Substitutions in a minibinder against a winged helix-turn-helix regulator

The target was a winged helix-turn-helix transcriptional regulator from Eubacteriales. The binding site ran from a strongly charged helical surface, across the end of a neighbouring helix, to a proline-containing loop between two strands.

Target sequence: MMMNGHGLDISVEAYREAAKELDRVWSRLSRACGLSEGEYWALVMIREGCTTQTEISEQLSMNKQTVHSALKQLIRRGIVRLETQPGNLRVKEIVLTEAGESFTEKYVDTMMDIEERVWNELTKAERREMIRASQKYNRLLKKALEQYFES

The starting design was a 90-residue minibinder that met this site with two helices: MSSRRDDDDDDEEDDEEDELAAELRRELRKLKRLVNAIYAEIRRILRELWYSAKGAGNPVAAALVAQLYQQAKANQKSARDEIDEEMRAL

A model of the two together, with the target as the first chain:
Amino acid sequence: MMMNGHGLDISVEAYREAAKELDRVWSRLSRACGLSEGEYWALVMIREGCTTQTEISEQLSMNKQTVHSALKQLIRRGIVRLETQPGNLRVKEIVLTEAGESFTEKYVDTMMDIEERVWNELTKAERREMIRASQKYNRLLKKALEQYFES
Amino acid sequence: MSSRRDDDDDDEEDDEEDELAAELRRELRKLKRLVNAIYAEIRRILRELWYSAKGAGNPVAAALVAQLYQQAKANQKSARDEIDEEMRAL
């Protein structure tokens, strides 16, 4: 990988490596609380107010099989349970158990608070640049892929 | 007039503003968690009432409670959306 004259590599390969390093950080954090990444993020969505497998799948852009597997493990661990939904009997509501409430407070709420503090250790300009650049790159890439596949 | 005053005042004010916004976001997240907990309890109570109405053979009451259950879901979403809007305004 080539470095520029200032010691910072700005290639797409360097960007991918930075993204993979972030993934490894989150994987270590989810493993520290005994969850896979899929299980952790499913639990985050449940804490945010998602109550169905479909809502979680949509929010995380994860296929339903992956969400189902994560929920199955959360149920096995006693973190969530499924309850009948009056007015919509086809779809069960995902409910945190008492143990799940305590677990989520300890590992999800705490990590969200830590992430907020770490995020604010960046300057305002850095936070703005990261958001703007990421949104722009995502839009450009989405457009390019749509054009490629619709041809 | 010191050049340090100009640079340091701007940086310190930005840092203080950022720290205040972060603190307010944390408090709004706590409020959102409380809202979620309150509505989860409301839905738990409504679910128990629904089972009771069904056990009593009262389908009209069961249907009304089911409607209240779905309204509670909608109200929770509305409250969360309002809190999220407040966080974005920071």
């Amino acid at each position: 990988m080539m470095m520029n004259g200032h010691g910072l590599d700005i290639s797409v390969e360097a960007y991918r490596e930075a993204a993979k390093e972030l993934d490894r950080v989150w994987s270590r954090l989810s493993r520290a609380c005994g969850l896979s990444e899929g299980e952790y993020w499913a639990l985050v969505m449940i804490r945010e107010g998602c109550t169905t497998q479909t809502e979680i799948s949509e929010q995380l852009s994860m296929n339903k099989q992956t969400v189902h597997s994560a929920l199955k493990q959360l149920i096995r661990r006693g973190i969530v349970r499924l309850e009948t939904q009056p007015g919509n009997l086809r779809v069960k509501e995902i409910v945190l158990t008492e143990a799940g409430e305590s677990f989520t407070e300890k590992y999800v709420d705490t990590m969200m608070d830590i992430e907020e503090r770490v995020w604010n250790e960046l300057t305002k300009a850095e936070r703005r640049e990261m958001i703007r650049a990421s949104q722009k790159y995502n839009r450009l890439l989405k457009k390019a892929l749509e054009q490629y596949f619709e041809s | 007039m010191s050049s340090r005053r100009d640079d340091d005042d701007d940086d310190e004010e930005d840092d203080e503003e950022d720290e205040l916004a972060a603190e307010l976001r944390r408090e709004l997240r706590k409020l959102k968690r409380l809202v979620n907990a309150i509505y989860a309890e409301i839905r738990r109570i409504l679910r128990e009432l629904w089972y009771s109405a069904k056990g009593a053979g009262n389908p009209v009451a069961a249907a009304l409670v089911a409607q209240l259950y779905q309204q509670a879901k909608a109200n929770q979403k509305s409250a969360r959306d309002e809190i999220d809007e407040e966080m974005r305004a920071l």

All the structures and binding effects described here were computed, and none has been checked by experiment. Each design was made from the running best, initially the starting design, and compared with it.

R33N+W50S gave a predicted loss. Both positions lay on the binder's first helix. Arg33 had formed a salt bridge with target Asp109 while sitting close to the like charge of target Arg47, and asparagine simply rested against that arginine. Trp50 had covered Thr84, Pro86 and Leu89 of the target loop, whereas serine reached only Pro86. Either the missing salt bridge or the uncovered loop could have been responsible.

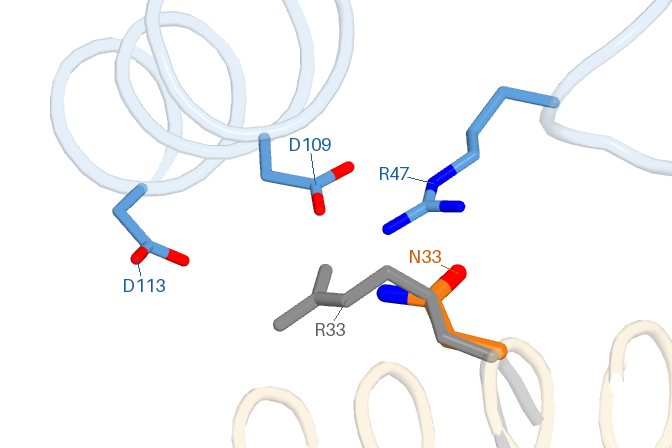
R33N beside target Arg47, Asp109 and Asp113, with the old side chain in gray, the new one in orange and target residues in blue. In every panel, a dashed line is a polar contact in that particular model; the discussion ignores those that don't recur across predictions.

W50F+R80Q also underperformed the starting design in silico. Phenylalanine kept an aromatic ring on target Pro86 and touched Gly87, but no longer reached Thr84 or Leu89. On the binder's second helix, Arg80 had lain against target Gly49, which the shorter glutamine only grazed. Both substitutions gave up packing, and new salt bridges elsewhere apparently did not compensate.

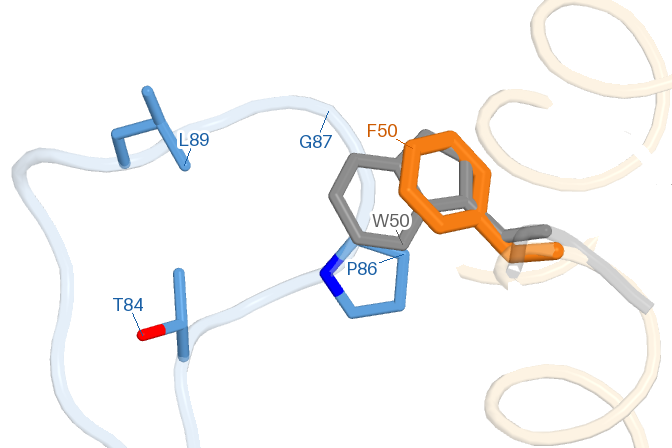
W50F with target Thr84, Pro86, Gly87 and Leu89.

W50I on its own produced a large predicted loss. Isoleucine retained only the contact with target Pro86, and binder Ala66 came away from that proline. Hydrophobic character alone was evidently insufficient here. The likely advantage of tryptophan was its broad, flat indole, which could span the loop from Thr84 to Leu89 as none of the smaller replacements did.

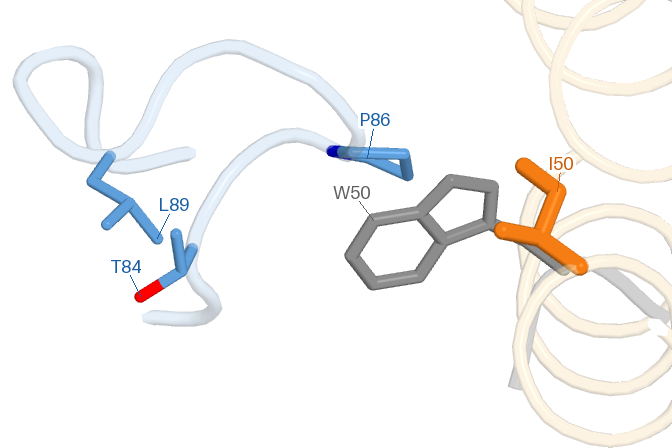
W50I with target Thr84, Pro86 and Leu89.

R26N+Y69F was predicted to bind more tightly and became the running best. Arg26, on the first helix, had only brushed target Glu116, and asparagine made no persistent contact. On the second helix, Phe69 preserved the tyrosine's packing against target Gln85 and Pro86 but lost its hydrogen bond to Glu93, so the hydroxyl appeared dispensable. Binder Gln70 now also lay against target Gly87, and binder Asp18 against target Lys124. A closer overall fit may explain the gain, though neither substitution could be credited separately.

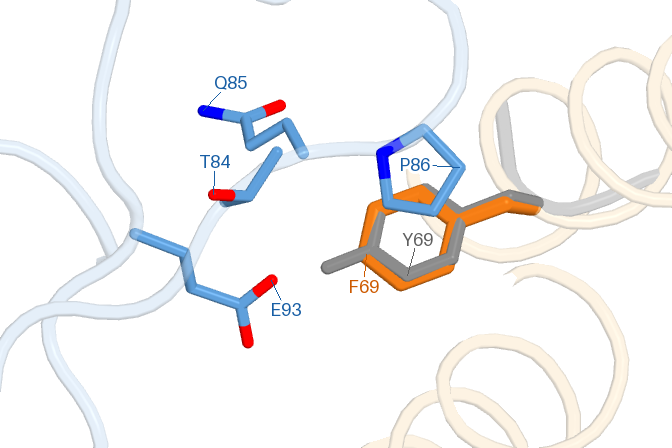
Y69F with target Thr84, Gln85, Pro86 and Glu93.

A37K left predicted binding essentially unchanged and was not kept. The alanine, on the first helix, had no regular partner, while lysine reached target Glu101 to form a salt bridge. Exposed ion pairs often yield little once the costs of shedding water and ordering a flexible side chain are paid, which may have been the case here.

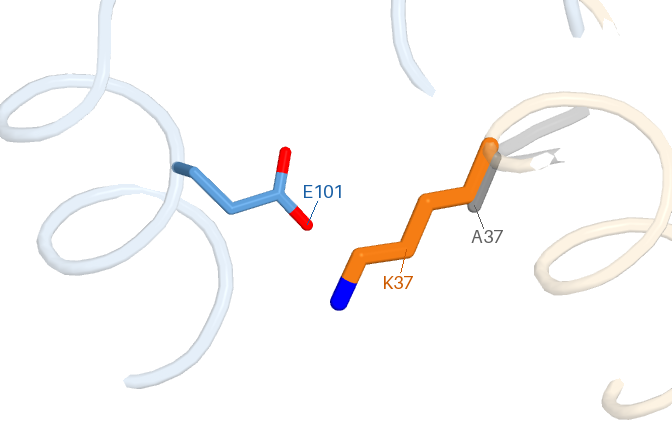
A37K with target Glu101.

With R25K+Q70L, the modelled interface deteriorated sharply. Arg25 on the first helix had been only marginally in touch with target Glu116 and Asn120, and lysine lost even that. Gln70 on the second helix had hydrogen-bonded to the backbone of target Pro86 and packed against Gly87. Leucine, whose side chain cannot form such a bond, merely skimmed Gln85. The hydrogen bond from binder Lys73 to target Thr51 also disappeared. Losing the glutamine's hold on the loop seemed the likelier cause, although it was not tested alone.

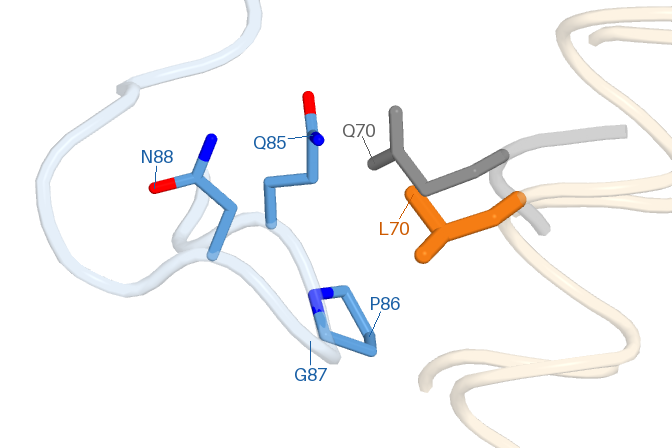
Q70L with target Gln85, Pro86, Gly87 and Asn88.

The predicted effect of R29W was negative. Arg29, on the first helix, had lain along target Glu116. Tryptophan settled against Glu48 and Met112 instead, and binder Asp18 lost its packing with target Lys124. This part of the target was acidic, and in the starting model Arg29 had paired with Asp113 and Glu116, so a flexible cation probably suited it better than a bulky neutral ring.

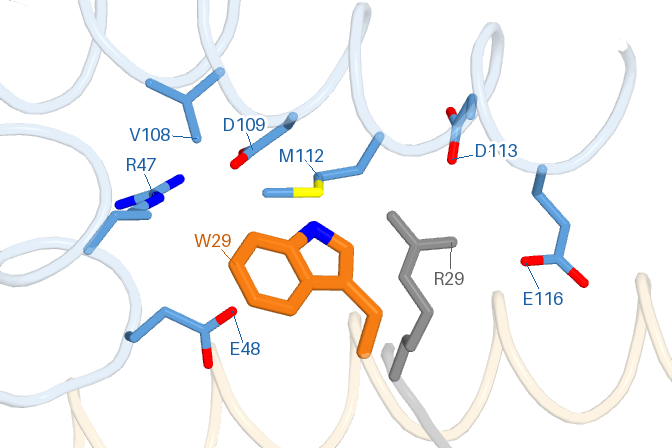
R29W with surrounding target residues including Glu48, Met112, Asp113 and Glu116.

R25Y+N36L performed about as well as the running best in silico and was set aside. Tyr25 gained packing against target Glu116. Further along the first helix, Asn36 had hydrogen-bonded to the backbone of target Arg47 and Glu48, and leucine replaced those bonds with packing against Glu48 and Gly49. Nearby, binder Gln76 acquired a hydrogen bond to target Gly49 as binder Arg80 left it. These exchanges may have roughly cancelled.

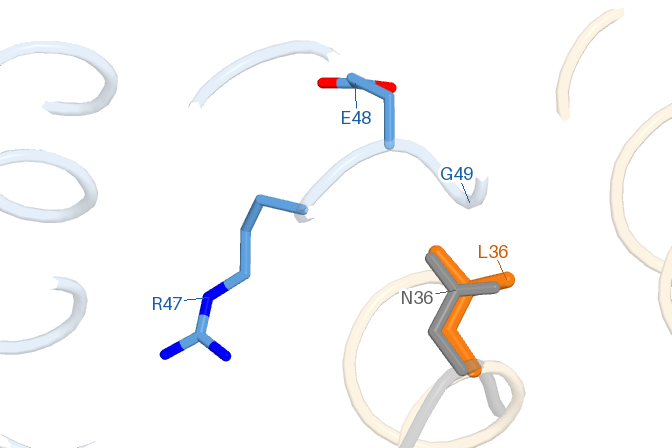
N36L with target Arg47, Glu48 and Gly49.

A66N+R80N, both on the second helix, was predicted to bind more weakly. Asn66 kept the alanine's contact with target Pro86 and added a hydrogen bond to the Gly87 backbone, but neighbouring binder residues lost contacts: Gln70 with target Gly87, and Lys73 with target Thr51 and Gln85. Asn80 gave up the arginine's packing and backbone hydrogen bond at target Gly49. The new bond seemed too little to offset these losses.

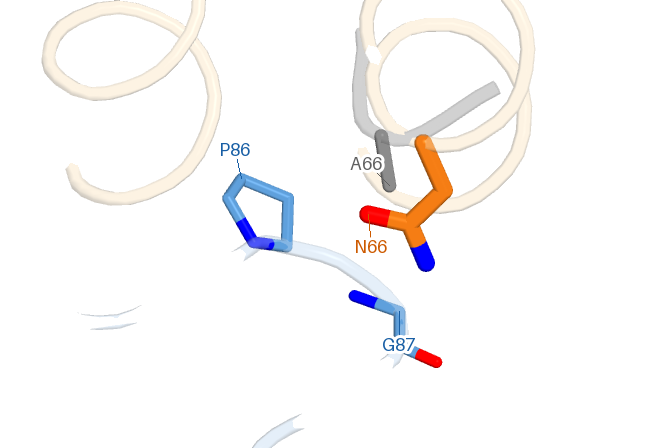
A66N with target Pro86 and Gly87.

D18A+K32E brought a predicted loss. On the first helix, Asp18 had formed a salt bridge with target Arg127, and Lys32 another with target Glu48. Both bridges vanished, leaving only glancing contacts, and Glu32 placed a negative charge near an acidic partner. The result suggested that charge matching mattered along this helix, without showing which position mattered more.

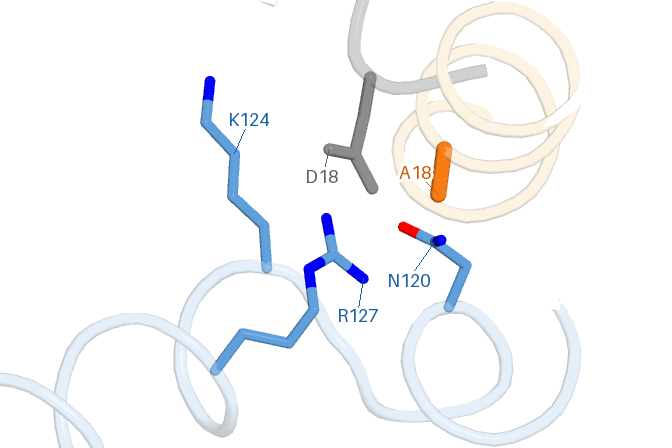
D18A with target Asn120, Lys124 and Arg127.

K73L improved the modelled interface and joined R26N+Y69F in the running best. The lysine, on the second helix, had hydrogen-bonded to target Thr51 and leaned on Gln85, whereas leucine simply packed against Thr51. Threonine offers a methyl group as well as a hydroxyl, and leucine may have exploited that nonpolar surface while avoiding the cost of partly burying a charge.

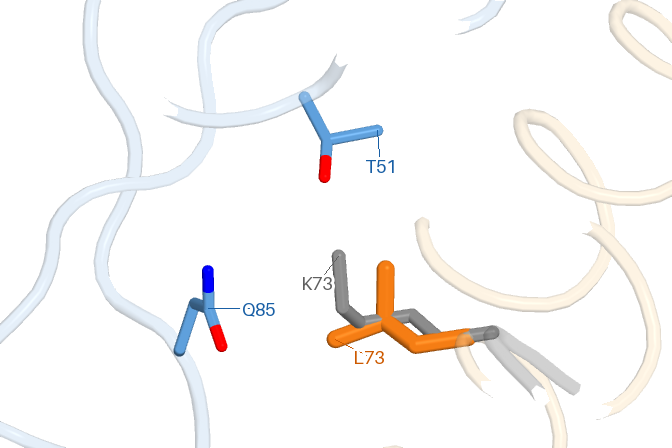
K73L with target Thr51 and Gln85.

K30H+R33Y gave a predicted gain, and both substitutions were carried forward. Lys30 had made no lasting contact, but histidine lay against target Asp113 and hydrogen-bonded to it. Tyr33 surrendered the arginine's salt bridges to target Asp109 and Asp113, instead packing across Arg47, Glu48 and Asp109 and hydrogen-bonding to Glu48. Binder Asn26 also came to rest on target Asp113 and Glu116, and binder Arg29 on target Met112. Together, the polar rings seemed to seat the first helix more snugly while still offering partners to the target's carboxylates.

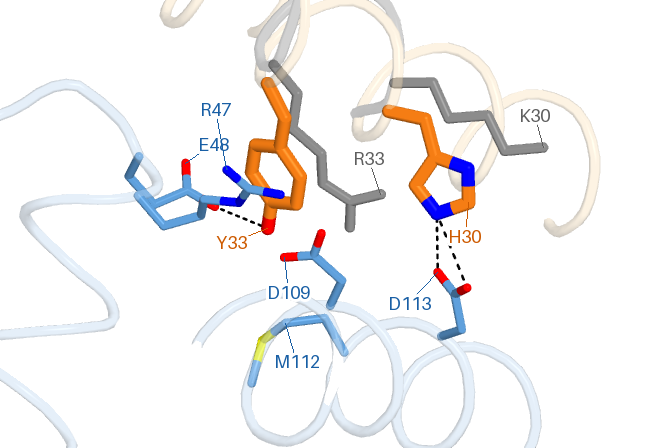
K30H+R33Y with target Arg47, Glu48, Asp109, Met112 and Asp113.

R25A+F69N underperformed this new running best in silico. Ala25 still touched target Glu116 but lacked the salt bridge that Arg25 had by then formed with it. Asn69 kept contact with target Pro86 but not Gln85. Binder Gln70 also lost its hold on target Pro86 and Gly87, and binder Leu73 left target Thr51. The ring at position 69 may therefore have supported its neighbours, although the missing salt bridge could also have contributed.

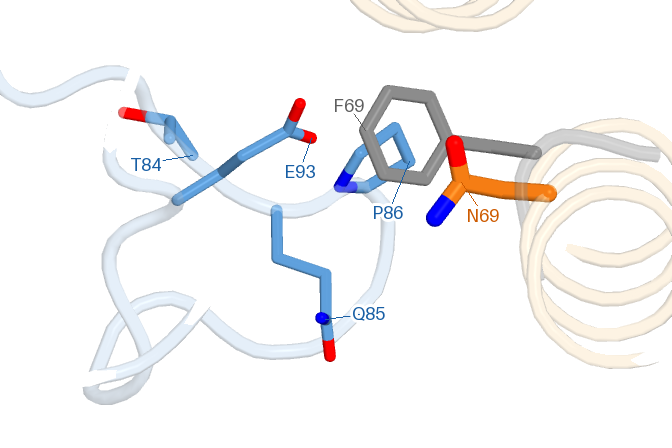
F69N with target Thr84, Gln85, Pro86 and Glu93.

For K32R, the predicted effect was negative. Arginine preserved the lysine's salt bridge to target Glu48 and added packing there, but binder Tyr33 lost its hydrogen bond to the same glutamate. Binder Ala22 and Asn26 also parted from target Asn120 and Asp113, respectively. The larger guanidinium group probably disturbed an arrangement in which lysine and tyrosine shared Glu48.

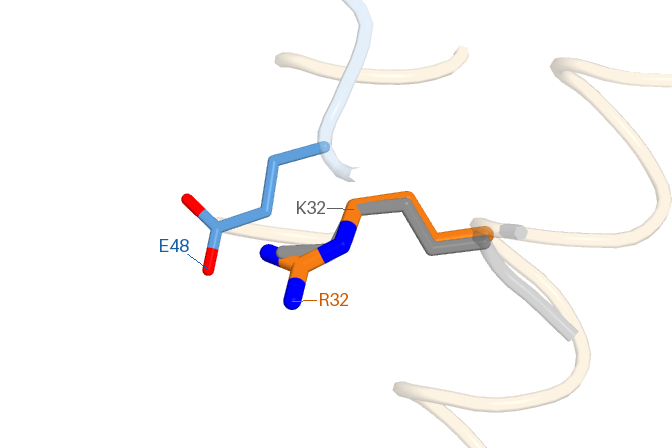
K32R with target Glu48.

R5K made no appreciable difference to predicted binding and was not retained. The position lay in a loop near the binder's amino terminus, where neither side chain engaged the target consistently.

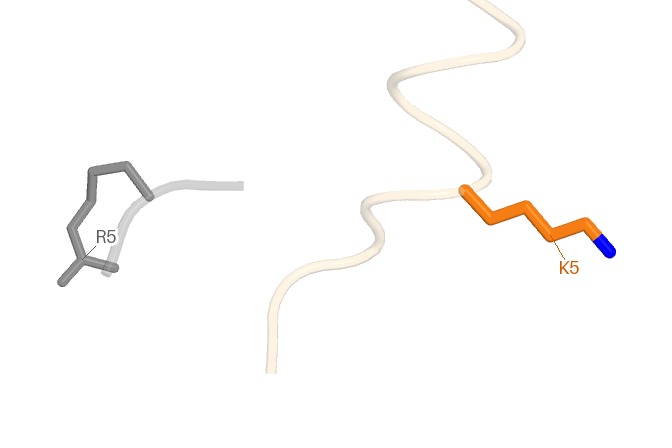
R5K, with the old binder laid onto the new pose and no target residue close enough to be drawn.

N26R+L90A was likewise about neutral in silico, so the running best stood. Restoring arginine at position 26 made a salt bridge with target Asp113, but gave up the asparagine's contact with Glu116, and binder Tyr33 no longer packed against target Glu48. Neither residue at position 90, the binder's carboxyl terminus, had a stable partner on the target. Position 26 thus appeared to accept either side chain in this setting.

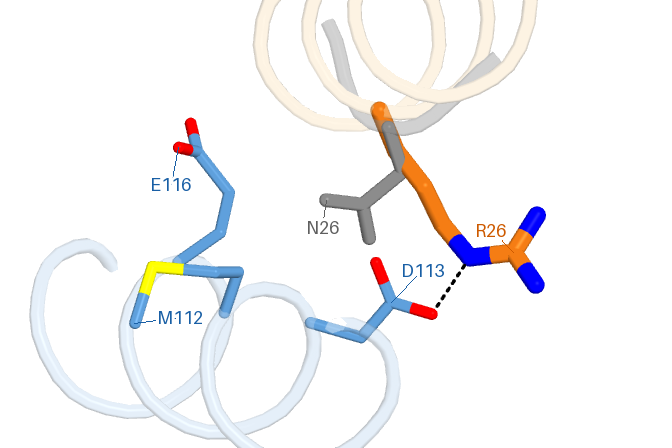
N26R with target Met112, Asp113 and Glu116.

A66W was predicted to bind far more weakly. Tryptophan touched target Pro86, as alanine had, but binder Trp50 lost target Thr84 and Leu89, and binder Gln70 lost its hydrogen bond to target Gln85. As with asparagine at this position, a larger side chain came with lost contacts around it. Alanine probably left the room that the loop needed to settle against both helices.

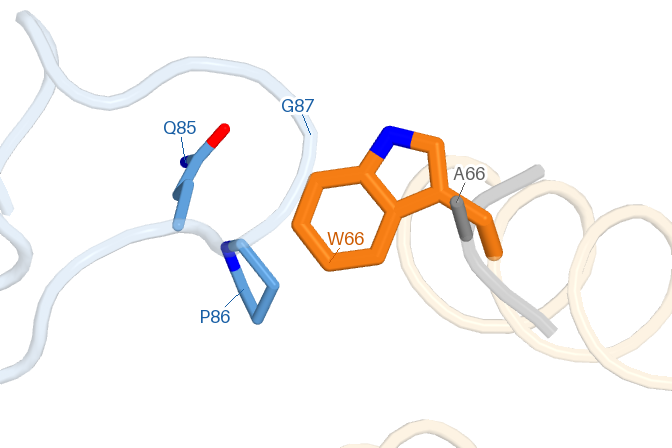
A66W with target Gln85, Pro86 and Gly87.

A22Y yielded neither a clear predicted gain nor a loss and was not adopted. On the first helix, tyrosine extended the alanine's contact with target Asn120 to Glu116 and Arg117. However, binder Asn26 lost its packing against target Asp113 and Glu116, as did binder Tyr33 against target Glu48. The added bulk seemed mainly to redistribute contact along the helix.

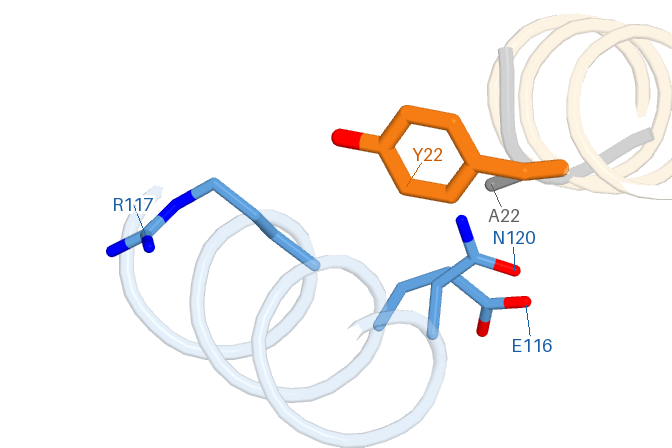
A22Y with target Glu116, Arg117 and Asn120.

The best design overall carried R26N+K30H+R33Y+Y69F+K73L. It outperformed the starting design by a wide margin in silico, and its interface was predicted with confidence.

Final sequence: MSSRRDDDDDDEEDDEEDELAAELRNELRHLKYLVNAIYAEIRRILRELWYSAKGAGNPVAAALVAQLFQQALANQKSARDEIDEEMRAL

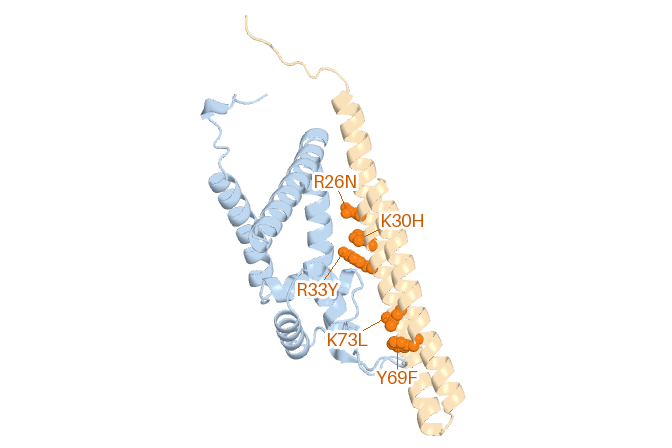
The whole final complex, with the target in pale blue, the binder in pale orange and side chains that differ from the start as orange spheres.

At the target loop around Pro86, the predictions favored broad aromatic cover from binder Trp50, a phenyl ring at 69, a small alanine at 66 and a glutamine at 70 able to bond to the backbone. Beside these, leucine at 73 suited target Thr51 better than lysine did. Along the target's acidic helical surface, they favored binder Arg29 and Lys32 together with the polar rings of His30 and Tyr33. The best model also kept binder Asp18 paired with target Arg127, and binder Arg80 reaching target Gly49. Binder Arg43 and Arg47 paired with target Glu93, and binder Tyr51 bonded to target Thr84, but these positions were never varied.

The predictions argued against shrinking binder position 50, enlarging 66, placing tryptophan at 29 or even exchanging Lys32 for arginine. Paired substitutions also counted against leucine at 70, shorter side chains at 69 or 80, and breaking the charge pairs at 18 and 32. Extra contacts at 22 and 37 brought no clear predicted benefit. In general, the models favored side chains that fitted their own patch of the target while leaving their neighbours' contacts intact.